The target is a bacterial pseudouridine synthase, an enzyme that converts uridine in RNA to pseudouridine. Its site for this binder spans helices, strands and loops, mixing nonpolar patches with charged side chains.

Target sequence: MARLILLNKPFDVLSQFTDKEERATLASLVPVPDVYVCGRLDRDSEGLLLLTDEGAWQHRISHPRHKMPKTYWAQVEGVPEPAALKALCEGVTLADGPARALEACVIPEPAGLWPRTPPVRFRRHIPTTWIRLGVAEGRNRLVRRMTAAVGLPTLRLIRWSIGPWTLEGLEPGCWREETLPPCPTDGPPRRSGPWRSRGNFVKPRKGAPTPGTPSQRKGRS

Starting binder, a 67-residue minibinder: SESLRELYAIMMARAFSRFERSQRALRESGGSGFSPEEFRQSFRSDLRRFQAWYEWFRDEFPEEARQ

Computed backbone of the complex, before any changes:
């Protein structure tokens, strides 16, 4: 069985355990030995960071070829028009290539949202809006660049979920542990398109959902 | 593996429960000023998010995703 640590990373914390310049790191938050981040979160981003002791899970969660869906909450400057949200989902052009959201919508300010320290800057007469944005990739500062491309600069960014794992019930700076079954090391070897460099990645296909028992697990160590 | 199927079933149940709570909370927030179109977009977006997780699991673990 593999260990999975879910951390709600505060603003201004590096997604690593050490820093030669003694900036804030995970070391002060996660006292669990021999776990490794499953993808990083920017120092100036908040939210879900996953860590595991099992390399196959780390790879499936974090490697770009596996395209695990992620959901962000972004506080943006301005008021999104329907066309801007549509453009995010149809695709925007970034300096390093196109990017498209799996979904994007306006949301109310998230209930029970913790304050950021330091607070987000305030600009008189400029409204802010919360949006939810789903992506299946993790290029450098991707969500920020996407919202900027549609005229909605990001002021605060929170990664709410990675795959099925979310921040639900998890306060800033806190973490919980879940147990994962052994990860299959082999997936279908099928690849498509001229840009394939992956051995076991497959593209998403439509299919029927499998419903199950709703439940909320709590875990702290 | 059976353990991975069990994880999937639990996670789908959590995702579905979260989808239902999200839609209920939006409606119960006093209408929050959403137009009918904004409610429909919220619903489509929640549904797409739920679907994206299912599709990812099905494609990554096809053996475990079969009924």
């Amino acid at each position: 069985m593999a260990r999975l640590i879910l951390l709600n990373k505060p603003f201004d914390v590096l997604s690593q355990f050490t820093d030669k310049e003694e900036r804030a790191t995970l070391a002060s938050l996660v006292p669990v030995p021999d776990v490794y981040v499953c993808g990083r979160l920017d120092r100036d981003s908040e939210g879900l960071l996953l860590l595991t002791d099992e390399g196959a899970w780390q790879h499936r969660i974090s490697h770009p070829r596996h395209k695990m869906p992620k959901t962000y909450w972004a506080q943006v400057e301005g008021v999104p028009e329907p066309a801007a949200l549509k453009a995010l989902c149809e695709g925007v052009t970034l300096a390093d290539g196109p990017a498209r959201a799996l979904e994007a919508c306006v949301i109310p300010e998230p209930a029970g949202l913790w304050p950021r320290t330091p607070p987000v800057r305030f600009r008189r007469h400029i409204p802010t809006t919360w949006i939810r944005l789903g992506v299946a990739e993790g290029r450098n500062r991707l969500v920020r660049r996407m919202t900027a491309a549609v005229g909605l600069p990001t002021l605060r960014l929170i990664r709410w979920s990675i795959g099925p794992w979310t921040l639900e019930g998890l306060e800033p700076g806190c973490w919980r542990e879940e147990t994962l079954p052994p990860c299959p090391t082999d997936g279908p070897p099928r690849r498509s398109g001229p840009w394939r460099s992956r051995g076991n990645f497959v593209k998403p296909r439509k299919g029927a959902p499998t419903p199950g028992t709703p439940s909320q697990r709590k875990g702290r160590s | 593996s059976e353990s991975l199927r069990e994880l999937y079933a639990i996670m789908m149940a959590r995702a579905f429960s979260r989808f239902e709570r999200s839609q209920r909370a939006l409606r119960e927030s006093g209408g929050s000023g959403f137009s009918p179109e904004e409610f429909r977009q919220s619903f489509r977006s929640d549904l797409r998010r739920f679907q994206a997780w299912y599709e990812w699991f099905r494609d990554e673990f096809p053996e475990e995703a079969r009924q």

The binder's first helix runs past target P181, P164 and E168. Its second helix crosses target E103, R132 and P69, while its loops reach target V106 to P108 and the area around target W57 and R60. All structures and binding outcomes here are computed, not measured. Each design modifies the current lead, the best binder so far.

## Design 1: S42F and W53L

This design combines S42F and W53L, and is predicted to bind more strongly than the starting binder. Both lie in the second helix. Binder S42 only grazes target C105 and R132, whereas F42 rests against target I107. L53 keeps the tryptophan's contacts with target G163 and P164, and the pose shifts. Added nonpolar contact may help, but neither substitution is tested alone. Both carry forward.

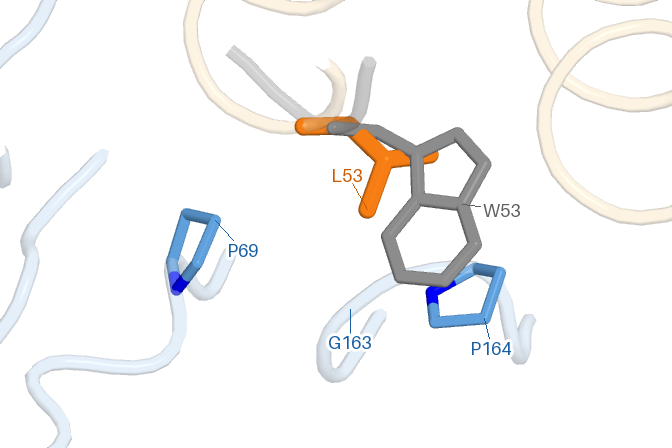
W53L near target P69, G163 and P164, with the old side chain gray, the new one orange and target residues blue. Here and below, any dashes link polar atoms that lie close in one sampled model; the discussion ignores those that don't recur across predictions.

## Design 2: W56Y

With W56Y, predicted binding weakens sharply. In the second helix, W56 lies against target R60, M68 and P69 and hydrogen-bonds to the backbone of target H66. The tyrosine variant cannot be placed reliably, so its contacts are unknown. Its smaller ring may cover this surface poorly. W56 stays.

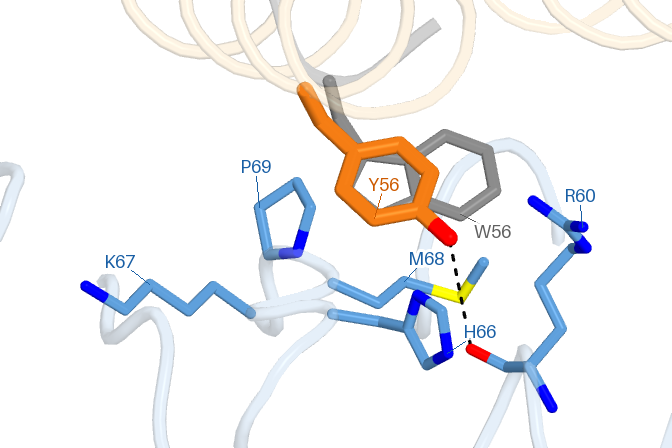
W56Y beside target R60, H66, M68 and P69.

## Design 3: D46A

After D46A, the binder is expected to show a large loss in affinity relative to the current lead. D46, in the second helix, forms a salt bridge with target R132, which alanine scarcely reaches. Binder E60 also loses its backbone hydrogen bond to target R60. The aspartate plausibly matters because it offsets positive charge where binder R49 approaches target R132. D46 is retained.

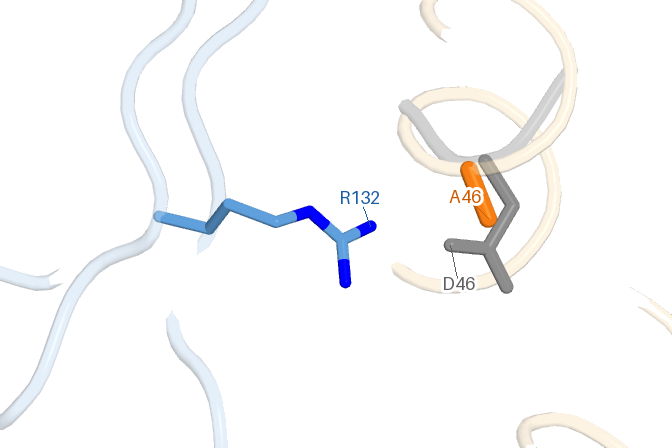
D46A beside target R132.

## Design 4: L53W and F61R

If L53W and F61R are introduced, the target is predicted to find the binder a much looser partner. In the current lead, L53 meets target G163 and P164, and loop residue F61 meets target W57, R60 and P184. No dependable arrangement emerges for the variant. Arginine may suit the phenylalanine's largely nonpolar surroundings poorly, but the two effects are not separated. Neither substitution is kept.

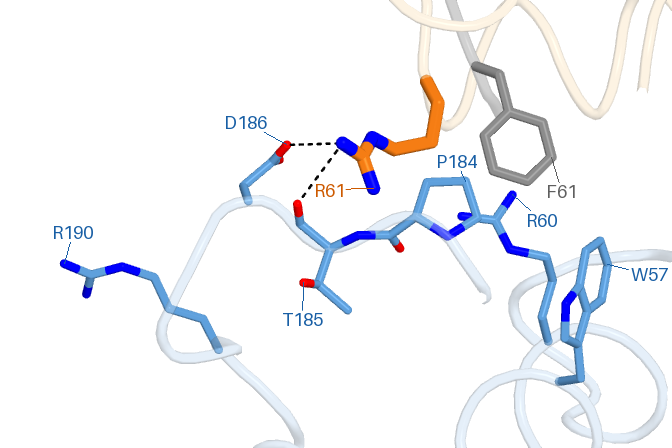
F61R with target residues including W57, R60 and P184.

## Design 5: S3E and E55D

The modelled interface with S3E and E55D is likely about as good as the current lead's. Position 3, in the binder's first helix, touches target P181 as either serine or glutamate. Position 55, in the second, has no lasting target contact with either acid. The pose shifts without evident benefit, and neither substitution carries forward.

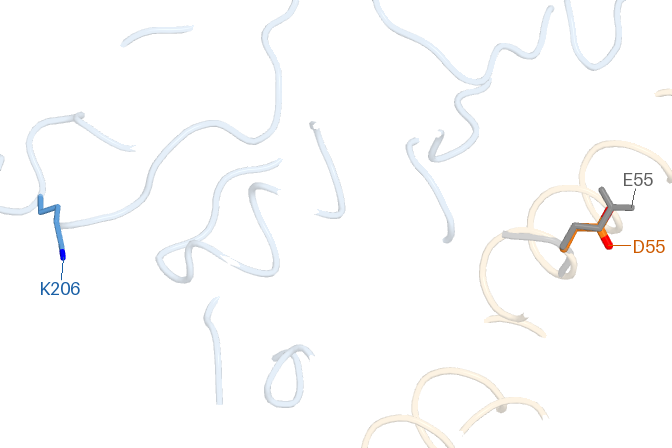
E55D shown with target K206.

## Design 6: M11W

This design carries M11W and is predicted to bind more strongly than the current lead. In the first helix, M11 contacts target P164, while W11 reaches both P164 and W165. The broad indole ring probably covers this nonpolar loop better. The gain comes even though binder L7 loses contact with target W57 and binder R14 loses its salt bridge to target E178. This becomes the current lead.

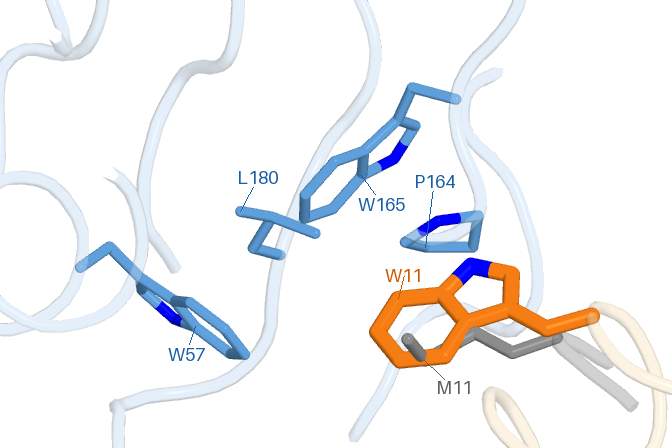
M11W among target W57, P164, W165 and L180.

## Design 7: E60F

With E60F, computed binding weakens. At the end of the second helix, E60 makes a salt bridge and a backbone hydrogen bond with target R60, and touches and hydrogen-bonds to target H66. F60 instead lies against target W57, R60, C183 and P184. The pose shifts and binder F61 loses target W57 and R60, suggesting that the adjacent rings compete for one patch. E60 stays.

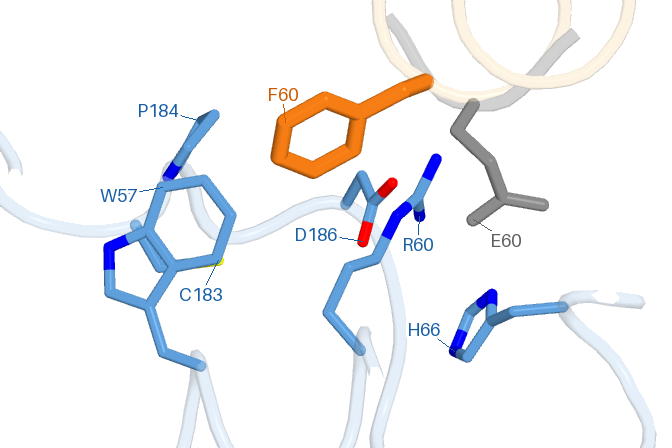
E60F near target W57, R60, H66, C183 and P184.

## Design 8: R48V

After R48V, the binder is expected to lose affinity relative to the current lead. R48, in the second helix, rests on target E103. Valine keeps that contact and adds target L102, so lost contacts do not explain the result. A positive charge near the glutamate may be worth more than the extra packing. R48 is kept.

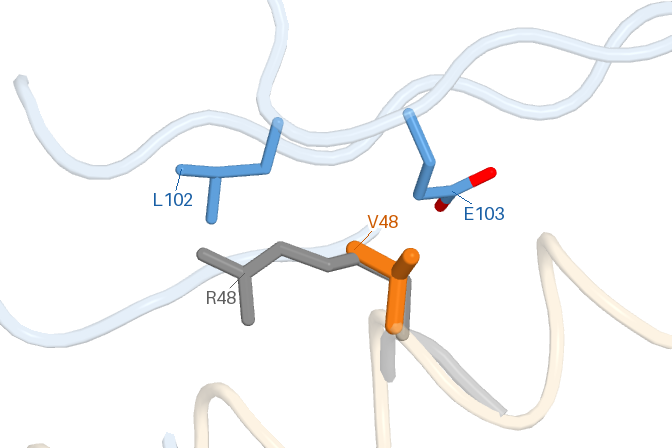
R48V beside target L102 and E103.

## Design 9: F61M

If F61M is built in, the binder is predicted to become a far looser partner. F61 sits against target W57, R60 and P184, but methionine only brushes R60. The pose shifts, bringing binder W11, F57 and P62 against target L180, P164 and P184, respectively, while binder S3 and A52 lose target P181 and P69. A flexible nonpolar chain apparently cannot replace the flat ring. F61 remains.

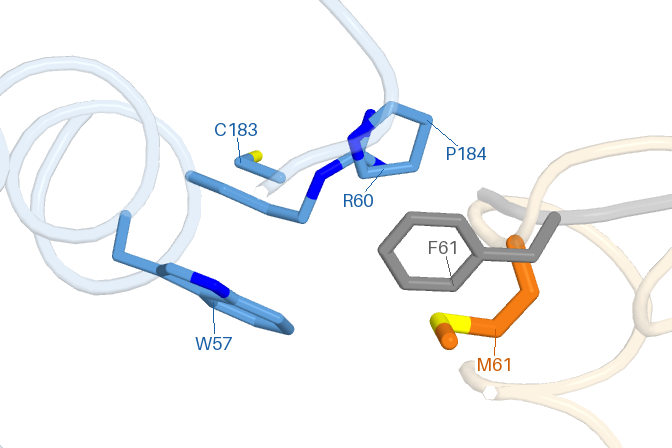
F61M with target W57, R60, C183 and P184.

## Design 10: E6D

For E6D, the computed interface likely matches that of the current lead. Neither residue at this first-helix position makes a persistent target contact, which may be why shortening the acid matters little. The substitution is not adopted.

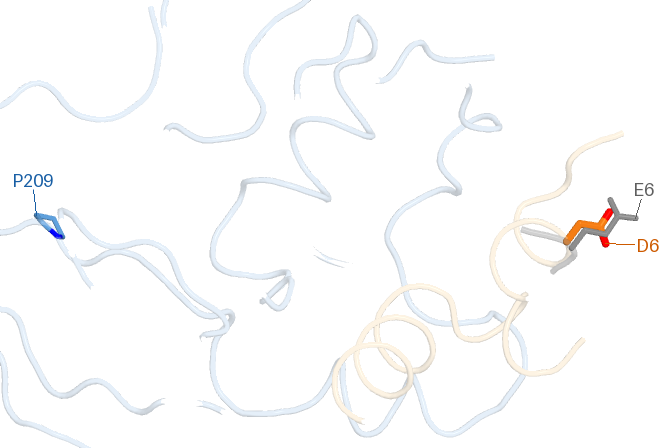
E6D shown with target P209.

## Design 11: F61L

This design carries F61L and is predicted to bind far more weakly than the current lead. Leucine holds none of the ring's contacts with target W57, R60 and P184. Binder S3 and A52 again lose their partners, and new contacts from binder W11, W56 and F57 do not compensate. Together with F61M, this suggests that the patch needs aromatic shape as well as hydrophobicity. F61 stays.

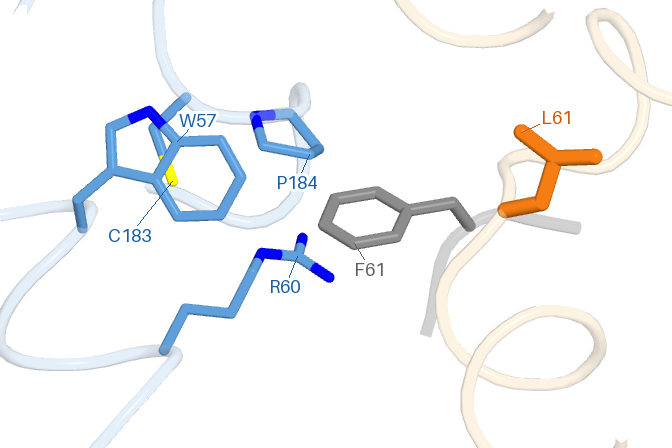
F61L with target W57, R60, C183 and P184.

## Design 12: E60S

With E60S, predicted binding holds about steady. Serine keeps the backbone hydrogen bond to target R60 but gives up the salt bridge and the contacts with target H66. Binder W56 also loses its hydrogen bond to H66. These interactions therefore seem dispensable, which supports crowding as the explanation for E60F. The current lead is unchanged.

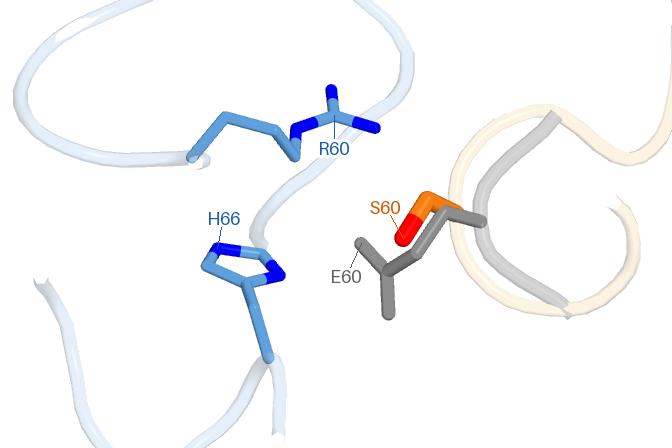
E60S beside target R60 and H66.

## Design 13: I10L

After I10L, the binder's expected affinity is roughly level with the current lead's. The pose shifts, but neither isomer at this first-helix position engages the target consistently. I10 is retained.

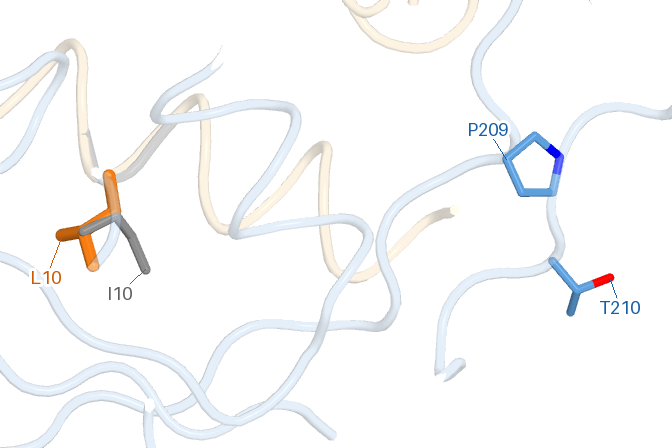
I10L shown with target P209 and T210.

## Design 14: S22E and E64L

If S22E and E64L are made together, the target is predicted to find the binder a looser partner. Binder position 22, in the first helix, only skims target R132 before and after. In the final loop, L64 loses the glutamate's faint contact with target P184. Elsewhere, binder W56 gains target R60 and binder L7 loses target P181. These changes offer no clear cause, and both substitutions are dropped.

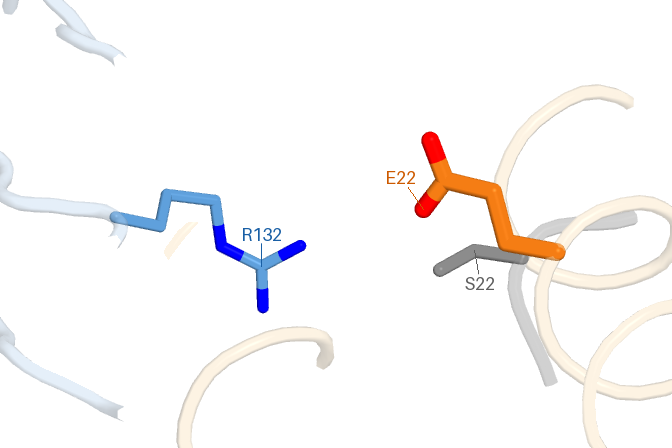
S22E shown with target R132.

## Design 15: F34W

The modelled interface with F34W is likely on a par with the current lead's. Either ring at this loop position covers target V106, I107 and P108. Tryptophan finds no new partner, and binder S32 and S45 lose packing against target P108 and E103, respectively. F34 stays.

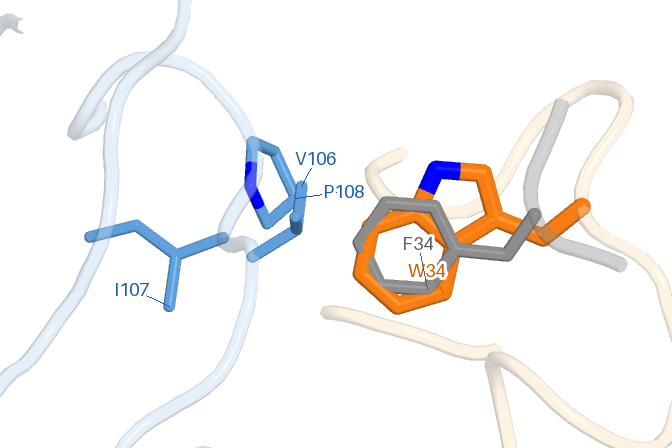
F34W beside target V106, I107 and P108.

## What this target wants

The best binder is design 6, carrying S42F, W53L and M11W. It is predicted to bind far better than the start, with a confidently modelled interface.

Final sequence: SESLRELYAIWMARAFSRFERSQRALRESGGSGFSPEEFRQFFRSDLRRFQALYEWFRDEFPEEARQ

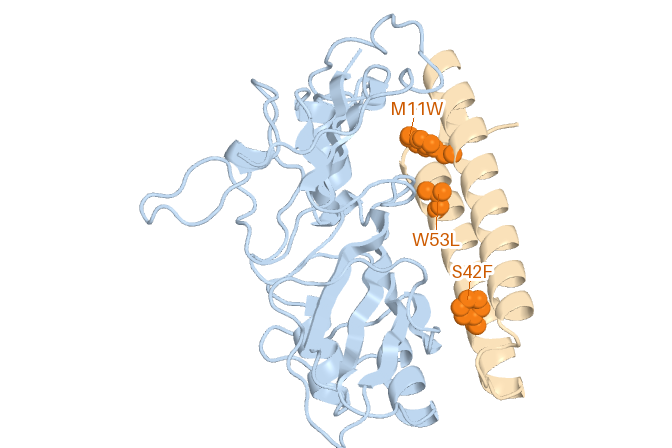
The final complex, with the target pale blue, the binder pale orange and side chains that differ from the start as orange spheres.

The predictions favor aromatic side chains at three binder positions: tryptophan at 11 against target P164 and W165, tryptophan at 56 against target M68 and P69, and phenylalanine at 61 against target W57, R60 and P184. Binder F42 and L53 are favored as a pair, and position 34 accepts phenylalanine or tryptophan.

They also favor complementary charges, with binder D46 facing target R132 and binder R48 near target E103. Not every salt bridge appears essential, since serine serves about as well as glutamate at binder position 60.

The substitutions to avoid are tyrosine at binder position 56, methionine or leucine at 61, alanine at 46, valine at 48 and phenylalanine at 60. Conservative changes at positions without steady target contact bring no predicted gain.